The target is the ribonuclease VapC from Cyanobacteriota: MYLLDTNVCIALMKGDRRAALQFNRVFPQCYTTSIVVAELYKGVFGSQQIQRNLQALEELTTYLTVESFDLTAAEEFGRIQAELKQLGRPTGEIDALIAAVARSRSAILVTNNTRHFENIAHLQLEDWLKL

The starting binder is a nanobody: DVQLVESGGGLVQPGGSLRLSCAASGFTLGTFANSWFRQAPGKEREFIGAIGWDSGPTYYAVSEKGRFTISRDNSKNTLYLQMNSLRPEDTAVYYCAAVGRPPYSSGPGPDMYWGQGTLVTVSS

Computed backbone of the complex, before any changes:
Amino acid sequence: MYLLDTNVCIALMKGDRRAALQFNRVFPQCYTTSIVVAELYKGVFGSQQIQRNLQALEELTTYLTVESFDLTAAEEFGRIQAELKQLGRPTGEIDALIAAVARSRSAILVTNNTRHFENIAHLQLEDWLKL
Amino acid sequence: DVQLVESGGGLVQPGGSLRLSCAASGFTLGTFANSWFRQAPGKEREFIGAIGWDSGPTYYAVSEKGRFTISRDNSKNTLYLQMNSLRPEDTAVYYCAAVGRPPYSSGPGPDMYWGQGTLVTVSS
């Protein structure tokens, strides 16, 4: 199971070949979460081409299962934030929410920002954009 | 019983066309995304493309651009792959796949269902 973060979803929407090759490798095991989709909508409504970008986002969400942030992920978010505080290595709250969804499901988090997540124990990472 | 059964494979000449079918029983294909894969001898399984849920759009792997068309008839619970301009390199076992259960849904069952495959041979 592969959870795609915001930047990877943007790369797919823009037709990035690196992202498309990896997506083709593991589809339909790919999904995302409503937190990522919220960030994507923020980007769409802040863009110069709202209607074009909105259409691209709506198409993406017909291929990817979009999972809600549930109570299991909420508990995991609290655990992650406490663990990071004990290490003195805080991360952004949005990143911690995304990581909580991934870790609560034992999913691989797909991100090009692996440094944002490297201090979170028991979280598998893949970077689809590094090549 | 949940089942996907591919059919329509066979021997076809280069430049020819073939339509594969994938009939689903025990569940509704259009509830989630469906996809086609193929596996040539000695190669890894390769994604061909997908169709979104309900009346969703199609997506194709970069390598299959323009030759293949995915469609679904929800009234027959059947997924199709139309293949045109076939080449010897298209020789493979073709598989359909469907999401069986969303990642976060409660309940038993696999994440995905796979068909048994149908052989396509492209040769003169």

The nanobody sits against a patch that includes the target's helical residues Asn24, Glu59, Thr62 and Tyr63 and its loop residues Phe27 and Pro28. Numbering is sequential along each chain, with no antibody scheme. All structures and binding outcomes here are computed, not measured. Each mutation alters the nanobody's running best, initially the starting design.

## Trial 1: position 53

Trp53 in CDR2 rests against target Thr62. Is Trp53 to Lys expected to keep, gain or lose binding?

A large gain is predicted, and this becomes the running best. Lys53 still touches Thr62 and adds a hydrogen bond between their backbones. A slender, flexible side chain may let the backbones meet more comfortably.

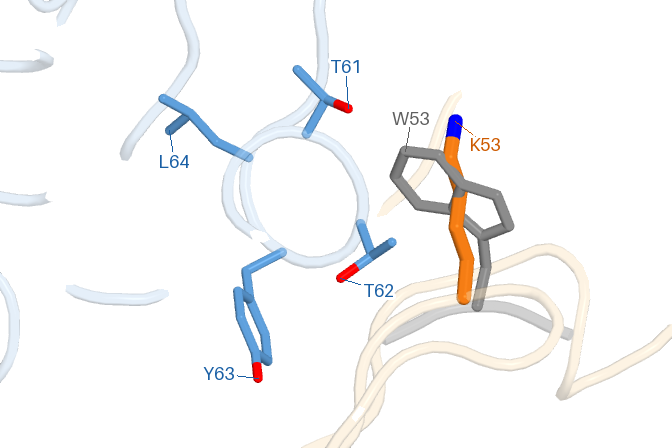
Trp53 (gray) to Lys (orange), with target Thr61, Thr62, Tyr63 and Leu64 in blue. Each close-up shows one of several predicted models, with close polar atoms joined by dashes; some don't hold up in repeat predictions, and the text doesn't count them.

## Trial 2: position 100

Gly100 in CDR3 grazes target Thr65. What is the net effect of Gly100 to Phe?

A large loss in predicted binding. No reliable complex emerges, so the cause is uncertain, but the loop may lack room for a ring.

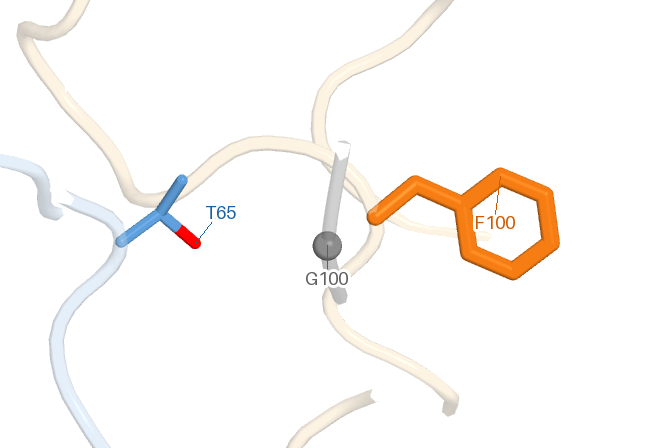
Gly100 to Phe, overlaid on the earlier pose, near target Thr65.

## Trial 3: position 112

Met112 in CDR3 contacts target Pro28 and Gln29. Does the Met112 to Val variant bind less well than the running best?

No, it is predicted to bind better, and Val112 is carried forward with Lys53. Valine touches target Met1 and Pro28, while binder Ala33 and Ala97 reach target Phe27 and Pro28, respectively. The shorter side chain probably lets this face settle closer.

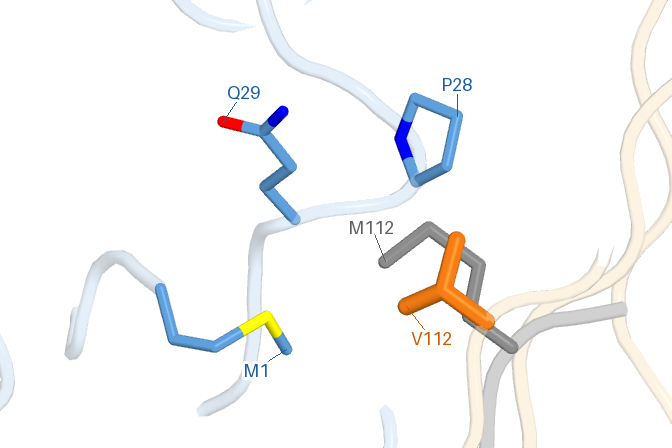
Met112 to Val, with target Met1, Pro28 and Gln29.

## Trial 4: position 53

Lys53 touches target Thr62 and hydrogen-bonds to its backbone. If we introduce Lys53 to Gly, does binding go down?

Yes, predicted binding drops sharply, and the nanobody cannot be placed with confidence. Removing the side chain may sacrifice packing and leave the loop too mobile.

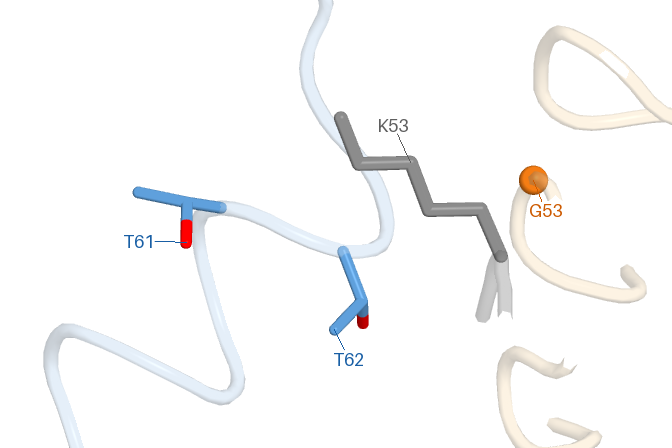
Lys53 to Gly, with target Thr61 and Thr62.

## Trial 5: position 108

Pro108 in CDR3 lies against target Arg105. Does Pro108 to Trp at least match the running best?

No, it is predicted to fall short. Tryptophan still meets Arg105, but binder Ala33 and Ala97 lose target Phe27 and Pro28. Its bulk may disturb the fit elsewhere.

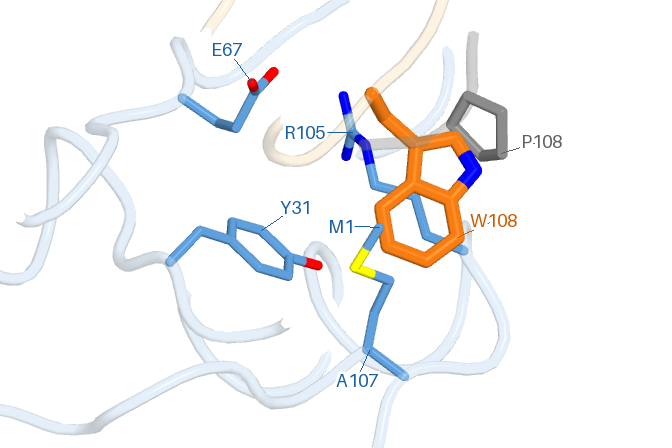
Pro108 to Trp, with target Met1, Tyr31, Glu67 and Arg105.

## Trial 6: position 52

Gly52 in CDR2 only brushes target Thr62 and Tyr63. What is the consequence of Gly52 to Ser?

Greatly reduced predicted binding, with no dependable pose. Tight space or a backbone shape suited to glycine could be responsible.

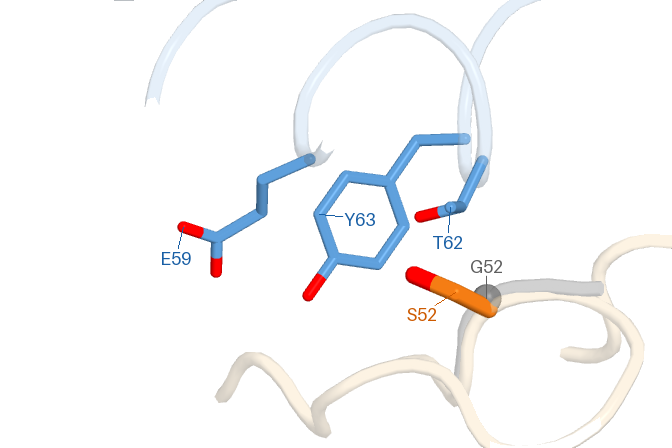
Gly52 to Ser, overlaid on the earlier pose, near target Glu59, Thr62 and Tyr63.

## Trial 7: position 101

Arg101 in CDR3 forms a salt bridge with target Glu67, close to the target's positive Arg105. Should Arg101 to Lys keep, gain or lose binding?

It is expected to lose binding. Lysine merely skims target Thr65 and Glu67, and the salt bridge disappears. Charge alone seems insufficient without arginine's reach and broad hydrogen-bonding tip.

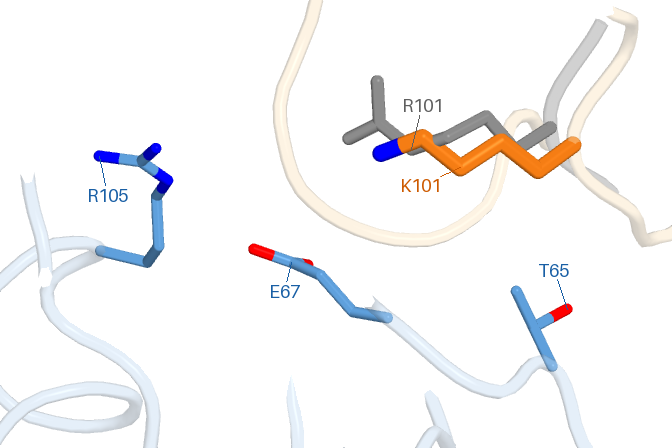
Arg101 to Lys, with target Thr65, Glu67 and Arg105.

## Trial 8: position 33

Ala33 in CDR1 nestles against target Phe27 and Tyr63. On balance, what does Ala33 to Met do?

It causes a large predicted loss. Methionine touches both rings, but binder Ser35 loses Phe27 and binder Lys53 loses its backbone hydrogen bond. The longer side chain probably pushes its neighbours off the target.

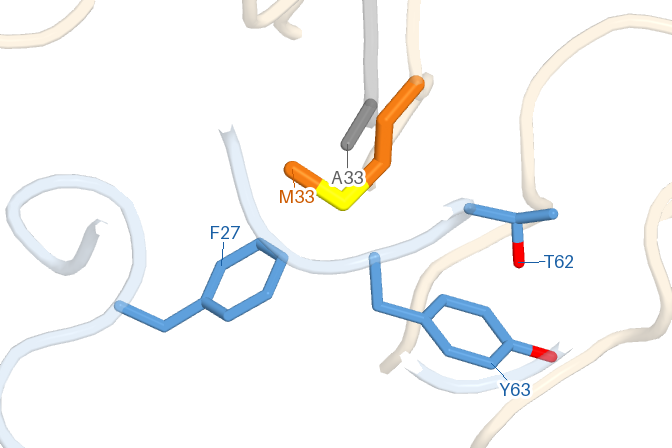
Ala33 to Met, with target Phe27, Thr62 and Tyr63.

## Trial 9: position 57

Pro57 in CDR2 touches target Glu59 and Tyr63, and its backbone hydrogen-bonds to Tyr63. Does Pro57 to Asn weaken binding?

No, predicted binding is about the same, and the running best retains proline. Asparagine gives up packing against Tyr63 but keeps the hydrogen bond and the Glu59 contact, suggesting that proline's ring is dispensable.

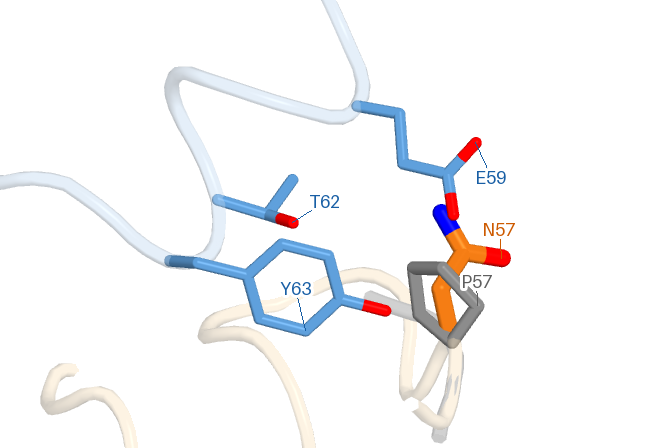
Pro57 to Asn, with target Glu59, Thr62 and Tyr63.

## Trial 10: position 57

Pro57 again starts against target Glu59 and Tyr63. With Pro57 to Leu, does binding go down?

Yes, computed binding drops. Leucine keeps both partners and the hydrogen bond, so the contacts do not explain the loss.

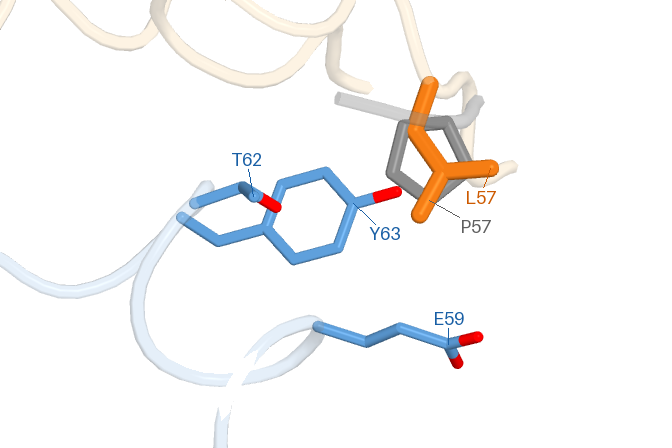
Pro57 to Leu, with target Glu59, Thr62 and Tyr63.

## Trial 11: position 110

Pro110 in CDR3 sits among target Met1, Tyr31, Thr65 and Glu67. With the running best as the bar, does Pro110 to Arg clear it?

No, it is predicted to fall far short. Arginine hydrogen-bonds to the backbone of target Pro28 and Gln29 but leaves Tyr31 and Glu67, and binder Arg101 loses its salt bridge. Proline's compact, rigid ring probably organises this stretch of loop.

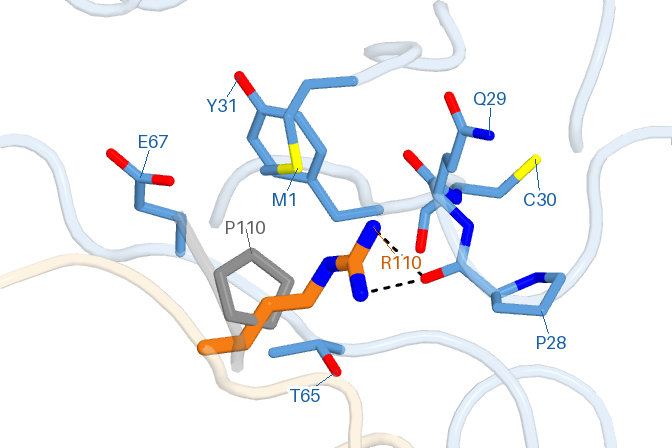
Pro110 to Arg, with target Met1, Pro28, Gln29, Tyr31, Thr65 and Glu67.

## Trial 12: position 33

Ala33 touches target Phe27 and Tyr63. How would you summarise the effect of Ala33 to Ile?

Reduced predicted binding. Isoleucine contacts target Tyr63 and Leu64 but not Phe27, and binder Pro57 loses its hold on Tyr63. Like methionine, it appears too large, though the penalty is smaller.

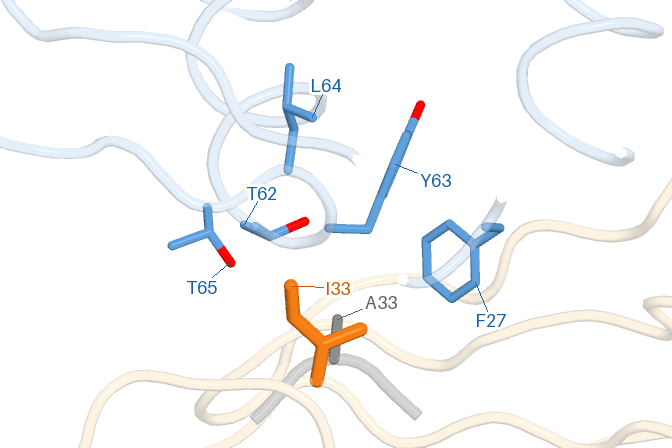
Ala33 to Ile, with target Phe27, Tyr63 and Leu64.

## Trial 13: position 56

Gly56 in CDR2 has only glancing contact with target Thr62. Will Gly56 to Leu keep, gain or lose binding?

A large loss is expected. Leucine lies against Thr62, while binder Pro108 loses target Arg105. These modest changes hardly explain the result, though the turn may need glycine's backbone freedom.

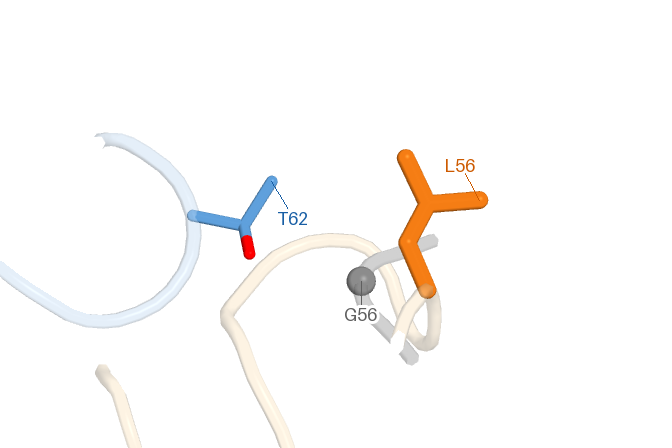
Gly56 to Leu, with target Thr62.

## Trial 14: position 109

Gly109 in CDR3 lightly touches target Glu67 and Arg105. What is the net effect of Gly109 to Leu?

A large loss in computed binding. Leucine reaches target Met1, Tyr31 and Arg105, but binder Pro110 loses Tyr31 and binder Ala97 loses target Pro28. The added contacts seem to displace better ones.

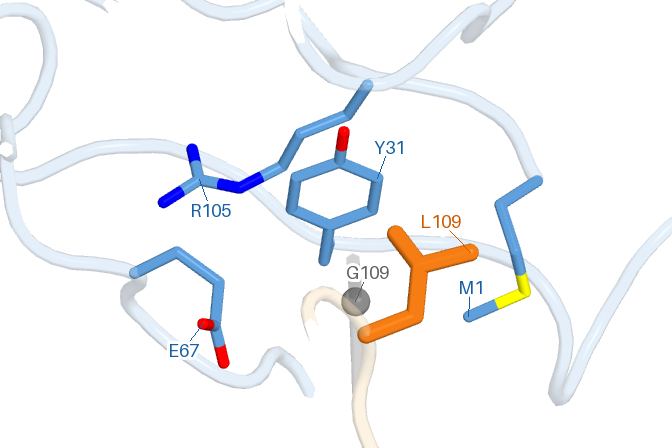
Gly109 to Leu, with target Met1, Tyr31, Glu67 and Arg105.

## Trial 15: position 53

Lys53 holds target Thr62 through packing and a backbone hydrogen bond. Does the Lys53 to Tyr variant bind less well?

Yes, it is predicted to bind far less well. Both contacts survive, but the nanobody shifts and its Pro57 loses target Tyr63. Together with tryptophan, this suggests that aromatic bulk fits poorly here, even when the backbone bond forms.

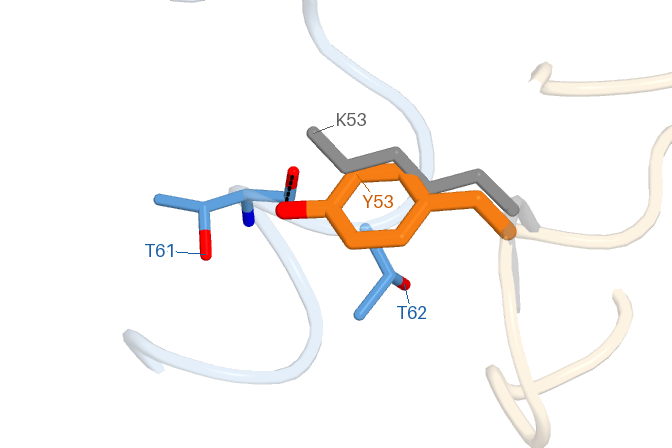
Lys53 to Tyr, with target Thr61 and Thr62.

## Trial 16: position 52

Gly52 sits just within reach of target Thr62 and Tyr63. If we introduce Gly52 to Val, does binding go down?

Yes, predicted binding falls steeply, leaving no trustworthy arrangement to inspect. With serine also faring badly, this position may tolerate no side chain.

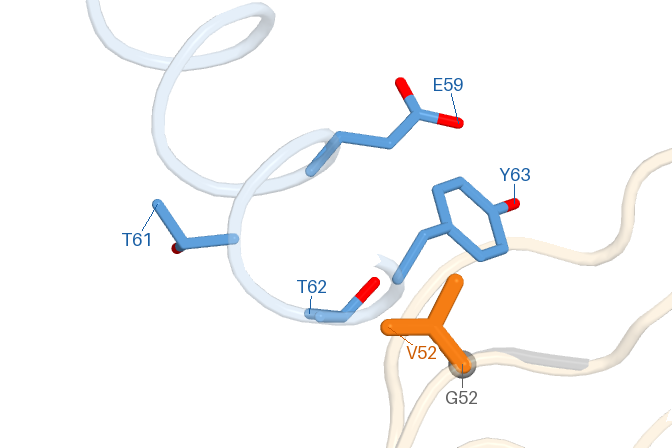
Gly52 to Val, overlaid on the earlier pose, near target Glu59, Thr61, Thr62 and Tyr63.

## Trial 17: position 112

Val112 contacts target Met1 and Pro28. Is the Val112 to Leu variant at least as good as the running best?

No, its predicted binding falls far short. Leucine touches target Pro28 and Gln29, as methionine does, and binder Pro110 loses target Met1 and Glu67. Side chains longer than valine may unseat CDR3.

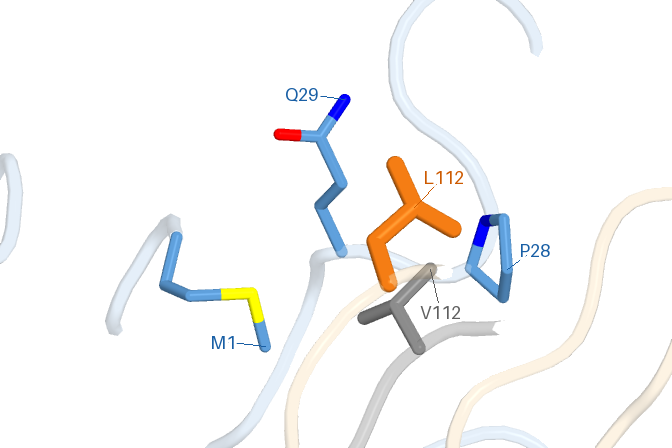
Val112 to Leu, with target Met1, Pro28 and Gln29.

## What the target favors

The overall best combines Trp53 to Lys with Met112 to Val and is predicted to bind far better than the start: DVQLVESGGGLVQPGGSLRLSCAASGFTLGTFANSWFRQAPGKEREFIGAIGKDSGPTYYAVSEKGRFTISRDNSKNTLYLQMNSLRPEDTAVYYCAAVGRPPYSSGPGPDVYWGQGTLVTVSS

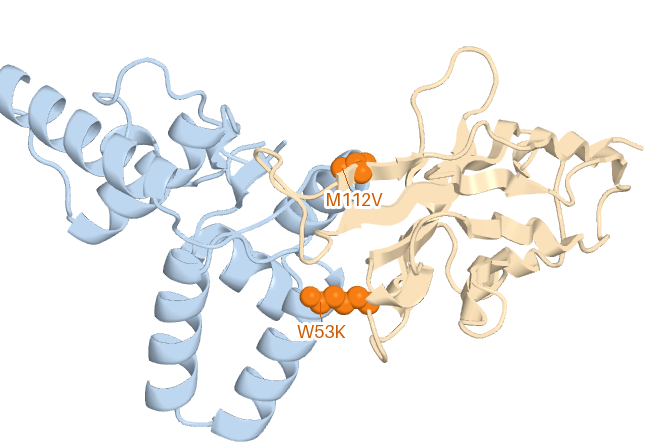
The final complex, with the target pale blue, the binder pale orange and the side chains that differ from the start as orange spheres.

The predictions favor a close fit around target Phe27, Pro28 and Tyr63. The binder supplies a small Ala33 and a short, branched Val112, and larger residues tried at either position fare worse. Its aromatic Phe37, Phe47, Tyr59 and Trp114 also line this patch, though no trial tests them.

In CDR2, the predictions favor slender lysine at 53, with its backbone bonded to target Thr62, over aromatics or glycine. Position 57 accepts proline or asparagine better than leucine. In CDR3, they favor Arg101 for its salt bridge to target Glu67, Pro108 against target Arg105, and Pro110 against target Met1 and Tyr31.

They also argue against filling apparent gaps at binder glycines 52, 56, 100 and 109. These residues scarcely meet the target, yet every replacement tried brings a large predicted loss, even when the new side chain makes contacts of its own.